Editing a nanobody against a bacterial EVE domain-containing protein

The target is a bacterial EVE domain-containing protein: MPTTWLCKTEPDDYSYDDLARDGKTVWDGVNNPAANINIRAMKPGDHALIYHTGNEKRIAGLARVVSAPYEDPKHPGLNGKGEIARPVVDLEPVRPAKKDLTLADIKADPRFEIDGFELVRLARLSVMPVPPEAWKLIKAGAGL

The starting nanobody, numbered sequentially rather than by an antibody scheme, is: EVQLVESGGGLVQAGGSLRLSCVASGIDIEDELMAWYRQPPGNERDWVATIFGSIIGYADSVKGRFTVSRDNAKNTLYLQMNSLEPEDTATYYCWDPFDEIWGQGTLVTVSS

Folding the sequences together gives this model.
């Protein structure tokens, strides 16, 4: 089964609608070591939930990872462990969210109290795994 | 079962026009993100255009020449191709990314 990831973006900078207009994007600009660990673990075929931050704070839509991780051409190089220092992947759009599922909705619903689902707890983590149980709830709640 | 059936391909001279159709069954395209791709001979499939709701995007190579549209009553996606160039020669596919379904493709050959 593909792994599901959640990728945060400020919609005024790059929105799900922008991804749809572009047809594919390089998911770049991540400079947090924990988020970069998650990007290095992505595989082609994985799900990528696009989450709009700022005033929206909601699941915006579903994308698919369509490349293996590779070096950001703007920030090439490896880290001290010989891993890609600033990894990026390509994403393609799949389906926009058909229902509003906001951070407030997730906080209010005890079904989202799932080990390994860190959206509520780790506000500064911009790329995170979504456990299968959380993925099932998000699919239903966001109309994906 | 989702099925996508493309039609409208053929041989056309450079500068000409064609309209491709993609008839969908098993999904309601009004509510979905749908796309056109093309595969030039001996090459990989390339993204051409995306449509969902009022959001439409095009690859740079086709902007201003190609127009995607849909007829929700016929559950049909269209690609109007104008000012065709030999580089547009490819098999054209419609794509349902959610169900991961390709159509069978329709061949467009643009002669110089």

All structures and binding effects described here are computed predictions, not measurements.

Is Glu30→Asp/Phe52→Ala a pair of binder edits you would regret ordering? In the starting design, the first reference, Glu30 in CDR1 has no stable contact with the target, while Phe52 in CDR2 rests against target Tyr16 and Pro96.

Result: No, predicted binding improves, and this variant becomes the reference. Neither Asp30 nor Ala52 keeps a steady hold on the target, but binder Leu33 gains a contact with target Val94. Removing the bulky ring may let neighbouring residues settle better, though the effects of the two edits cannot be separated.

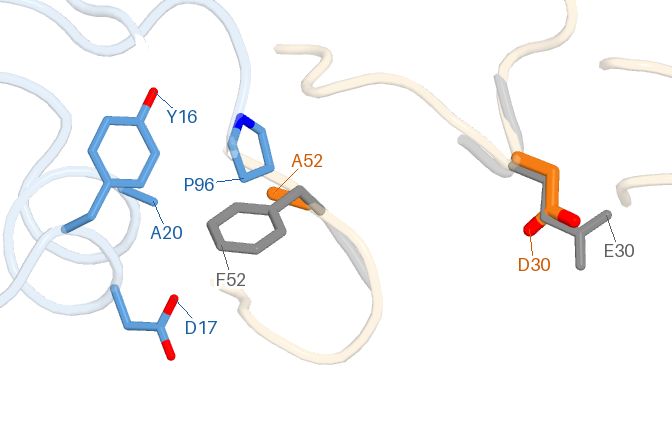
Phe52→Ala and Glu30→Asp, with old side chains in gray, new ones in orange, and target Tyr16, Asp17, Ala20 and Pro96 in blue. Only one of the repeated predictions is pictured each time, with dashes for its possible hydrogen bonds; the text follows the consensus of the predictions, so the two can differ.

If you try Phe98→Met in the binder, what outcome do you anticipate? This CDR3 ring lies against target Leu62, Val94, Arg95 and Leu144.

Result: Essentially no change in predicted binding, so the reference keeps Phe98. Met98 reaches the same residues except Leu144, suggesting that a flexible hydrophobic chain can largely stand in for the ring.

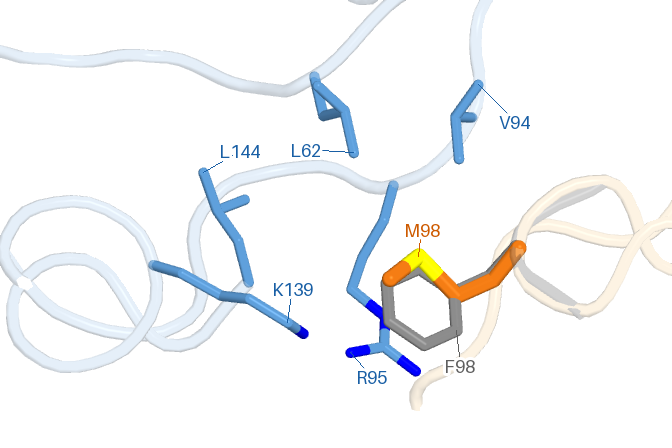
Phe98→Met beside target Leu62, Val94, Arg95, Lys139 and Leu144.

What happens to binding when the binder carries Ile55→Asp? Ile55, in CDR2, touches target Asp17 and Arg21.

Result: Predicted binding deteriorates sharply, and Ile55 stays. The variant cannot be placed reliably on the target. Although aspartate could in principle pair with Arg21, it probably sacrifices nonpolar contact and brings a negative charge close to Asp17.

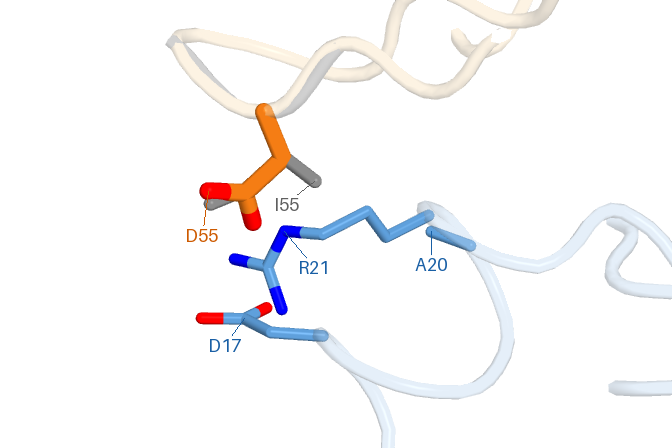
Ile55→Asp laid onto the reference pose, with target Asp17, Ala20 and Arg21.

Would you regret ordering Pro97→Phe? Binder Pro97, in CDR3, sits against target Val94 and makes a backbone hydrogen bond to target Arg64.

Result: Probably; modelled binding gets much worse, and the edit is dropped. No convincing bound arrangement emerges. Proline's compact ring may hold the loop in a shape that phenylalanine cannot maintain.

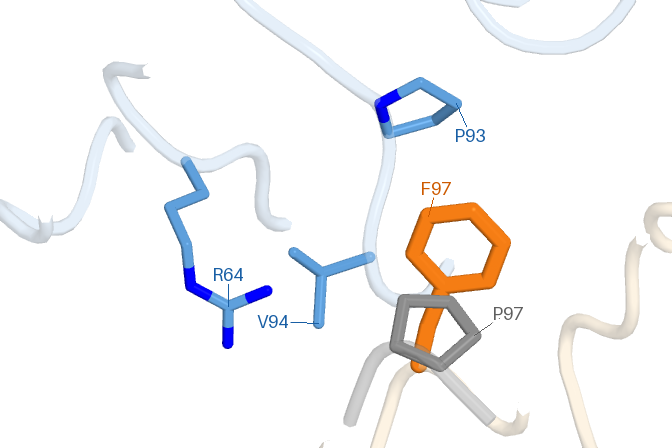
Pro97→Phe overlaid on the reference pose, near target Arg64, Pro93 and Val94.

What outcome do you expect from Leu33→Met? Binder Leu33, in CDR1, nestles against target Pro93, Val94 and Pro96.

Result: A large predicted decline, so Leu33 remains. Met33 touches the same residues, so the contacts do not explain the loss. Leucine's branched shape may simply fit this strand better.

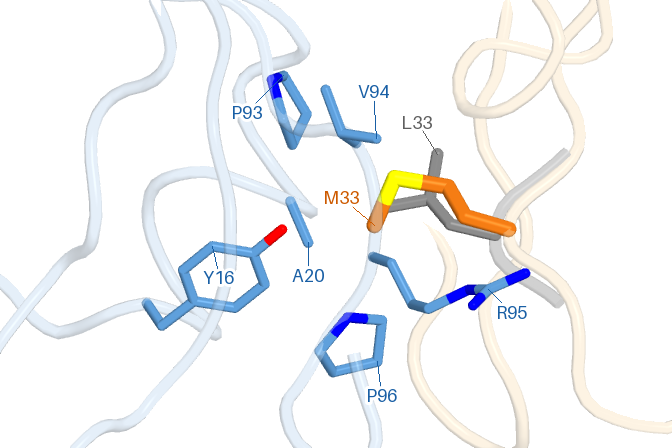
Leu33→Met with target Tyr16, Ala20 and the stretch from Pro93 to Pro96.

How does binding respond when the binder carries Pro97→Leu? The proline contacts target Val94, and its backbone hydrogen-bonds to target Arg64.

Result: Computed binding falls steeply, and the reference is unchanged. The model finds no dependable placement. With both an aromatic and an aliphatic replacement faring badly, hydrophobicity seems insufficient here, and proline's size or rigidity probably matters.

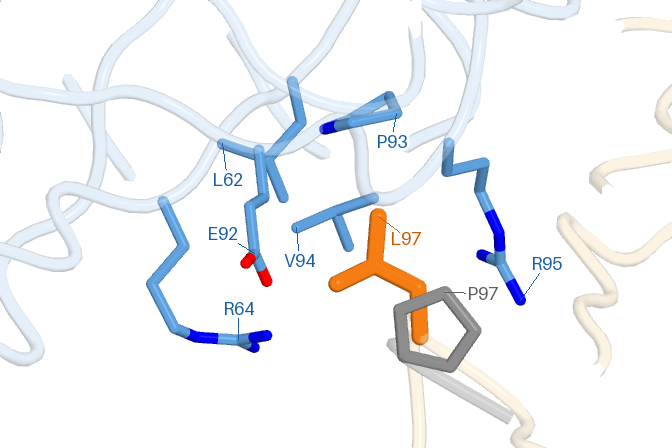
Pro97→Leu laid onto the reference pose, with target Leu62, Arg64 and Glu92 through Arg95.

Is Asp99→Arg an edit you would regret? Binder Asp99 lies in CDR3 and has no lasting contact with the target.

Result: No, it improves predicted binding, and Arg99 joins the reference. The new side chain lies near target Arg95, where like charges should repel, so the contacts do not account for the gain. An indirect effect on the loop, which also carries the acidic binder residue Glu100, is one possibility.

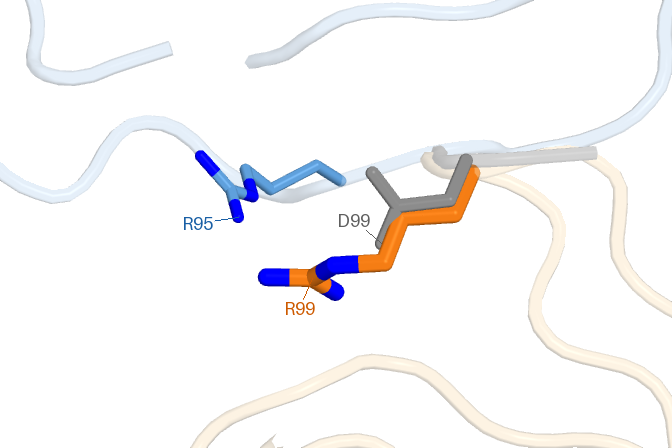
Asp99→Arg beside target Arg95.

If you try Leu33→Phe/Ile55→Met, what do you anticipate? Binder Leu33 meets target Pro93, Val94 and Pro96, while binder Ile55 meets target Asp17 and Arg21.

Result: A large decline in modelled binding, and neither edit is kept. The complex is too uncertain for its contacts to be read. The earlier sensitivity of position 33 makes crowding by phenylalanine plausible, but Met55 may also contribute.

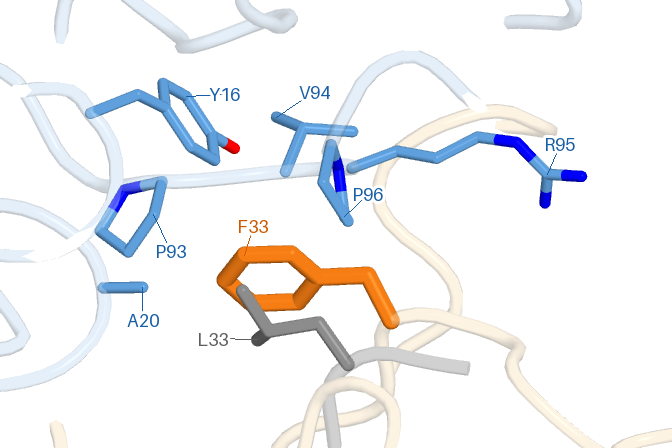
Leu33→Phe with target Tyr16, Ala20 and Pro93 through Pro96.

What happens to binding with Ser54→Lys? Binder Ser54 is in CDR2 and has no consistent partner on the target.

Result: Binding is predicted to stay level, and the reference retains serine. Lys54 finds no partner either, so its added length and charge probably remain in solvent.

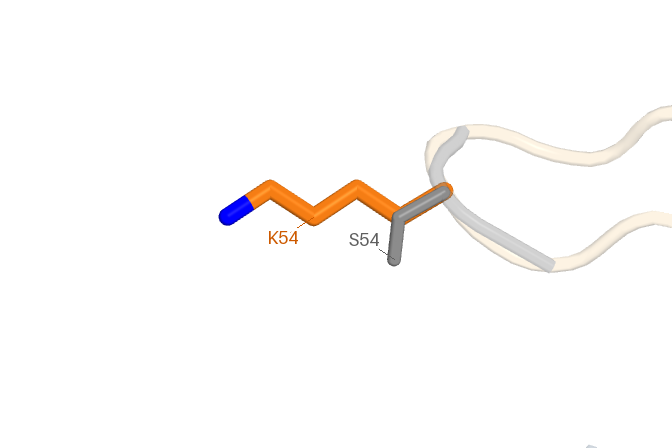
Ser54→Lys, with no target residue near enough to be drawn.

Would ordering Gly57→Lys/Phe98→Tyr be cause for regret? Binder Gly57, in CDR2, grazes target Arg21, and binder Phe98 lies against target Val94, Arg95 and Leu144 in the current reference.

Result: Probably; predicted binding is far weaker, and both edits are discarded. No trustworthy pose is found. Lysine could crowd or repel Arg21, and tyrosine could push a hydroxyl into a largely nonpolar patch, but neither edit is tested alone.

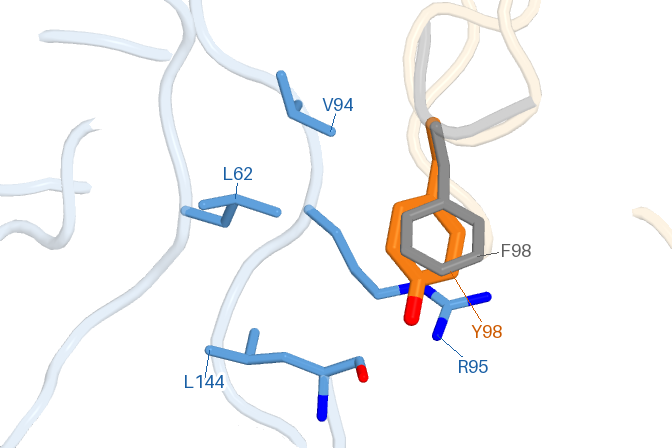
Phe98→Tyr overlaid on the reference pose, with target Leu62, Val94, Arg95 and Leu144.

What do you expect if you try Phe98→Gly? The binder's ring here covers target Val94, Arg95 and Leu144.

Result: A steep decline in computed binding, so Phe98 stays. Gly98 only brushes Val94 and Arg95. Since methionine is tolerated, the position seems to need hydrophobic bulk more than aromaticity, and glycine may also loosen the loop.

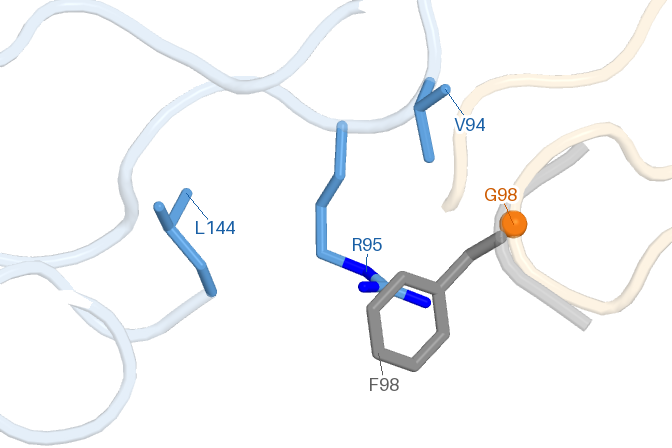
Phe98→Gly beside target Val94, Arg95 and Leu144.

What becomes of binding when the binder carries Asp31→Leu/Glu100→Arg? Asp31, in CDR1, makes glancing contact with target Lys98. Glu100, in CDR3, lies against target Arg64 and forms a salt bridge with it.

Result: Binding is predicted to deteriorate, and the reference stands. Leu31 makes a backbone hydrogen bond to Lys98, while Arg100 still touches Arg64 but now sets one positive charge beside another. Trading a salt bridge for repulsion is a likely cost, although the paired edits leave each one's share unknown.

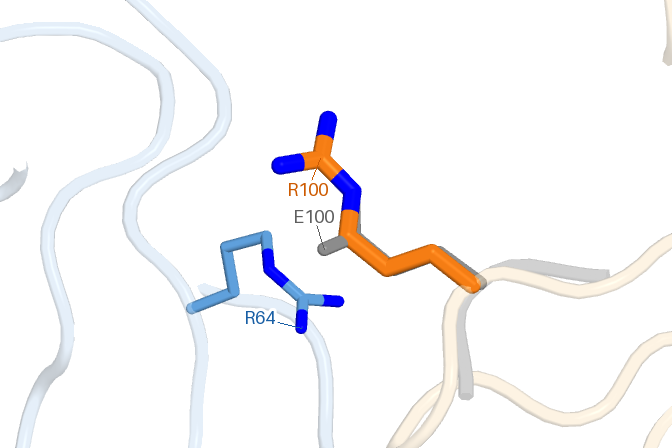
Glu100→Arg beside target Arg64.

Is Thr50→Asn something you would regret ordering? Binder Thr50, in CDR2, only just reaches target Ala20 and Gly23.

Result: No, modelled binding improves, and this variant is the new reference. Asn50 hydrogen-bonds to the backbone of Ala20. Binder Ile55 now also touches Ala20 and binder Asp31 settles against target Lys98, while binder Leu33 loses contact with target Val94 and Pro96. The amide probably has the reach to anchor CDR2 to the target helix, with the rest of the interface adjusting around it.

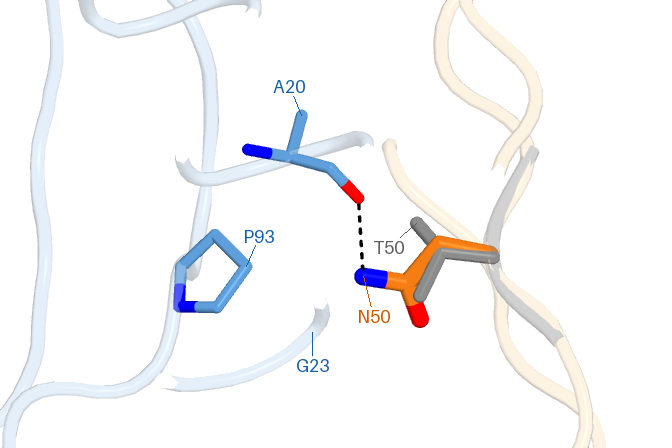
Thr50→Asn with target Ala20, Gly23 and Pro93.

If you try Asn50→Thr/Pro97→Gly, what outcome do you foresee? Binder Asn50 bonds to the backbone of target Ala20, while binder Pro97 touches target Val94 and bonds through its backbone to target Arg64.

Result: A large predicted decline, and neither edit is carried forward. The binder adopts a different pose, with Thr50 against target Ala34 and Ile37 and Gly97 lacking a stable contact. Restoring threonine only undoes the preceding gain, so the size of the loss suggests that glycine adds harm, perhaps by making CDR3 too flexible.

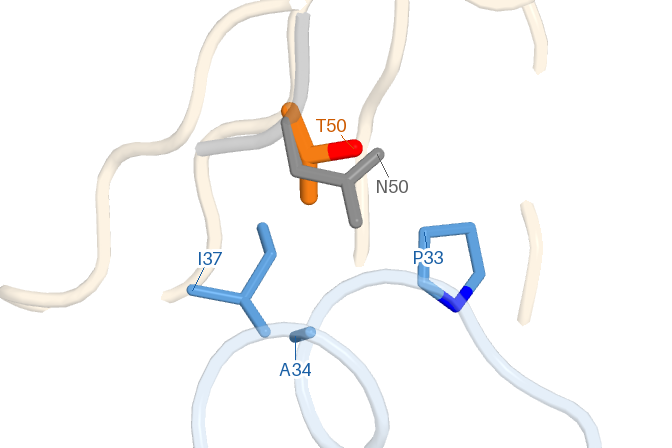
Asn50→Thr with the reference binder laid onto the new pose, near target Pro33, Ala34 and Ile37.

What happens to binding when the binder carries Glu32→Thr/Asn50→Gln? Glu32, in CDR1, forms salt bridges with target Arg95 and Lys98, and Asn50 hydrogen-bonds to the backbone of target Ala20.

Result: Predicted binding deteriorates greatly, and the reference is retained. The variant has no well-defined position on the target. Threonine cannot form the salt bridges, and glutamine may be too long for the backbone bond; either or both could be responsible.

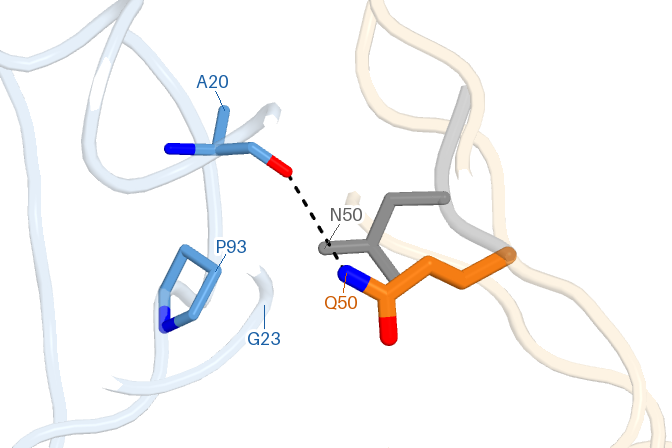
Asn50→Gln with target Ala20, Gly23 and Pro93.

The best design overall carries Glu30→Asp/Thr50→Asn/Phe52→Ala/Asp99→Arg. It is predicted to bind far better than the starting nanobody, and its interface is modelled with confidence.

Its sequence is: EVQLVESGGGLVQAGGSLRLSCVASGIDIDDELMAWYRQPPGNERDWVANIAGSIIGYADSVKGRFTVSRDNAKNTLYLQMNSLEPEDTATYYCWDPFREIWGQGTLVTVSS

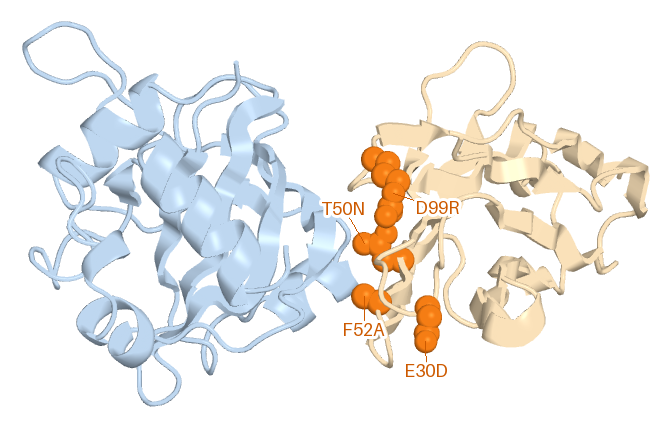
The whole final complex, with the target in pale blue, the binder in pale orange and the side chains that differ from the start as orange spheres.

Against this target, the predictions favor closely fitted nonpolar side chains flanked by acidic ones. In the binder's CDR3, that means proline at 97 against target Val94 and Arg64, and a sizeable hydrophobe at 98, phenylalanine or methionine, over the patch around target Leu62 and Val94. Binder Leu33 is preferred beside target Pro93. Binder Glu32 pairs with target Arg95 and Lys98, and binder Glu100 with target Arg64, though both glutamates are only ever changed alongside another edit.

Along the target helix, the predictions favor binder Asn50 for its bond to the backbone of target Ala20, and binder Ile55 against target Asp17, Ala20 and Arg21. They also favor binder Ala52 together with Asp30, and binder Arg99, for reasons the contacts leave uncertain. They weigh against replacing the binder's Pro97 or Leu33, removing the side chain at 98 or putting an acid at 55, and, more tentatively, against a positive charge at 100.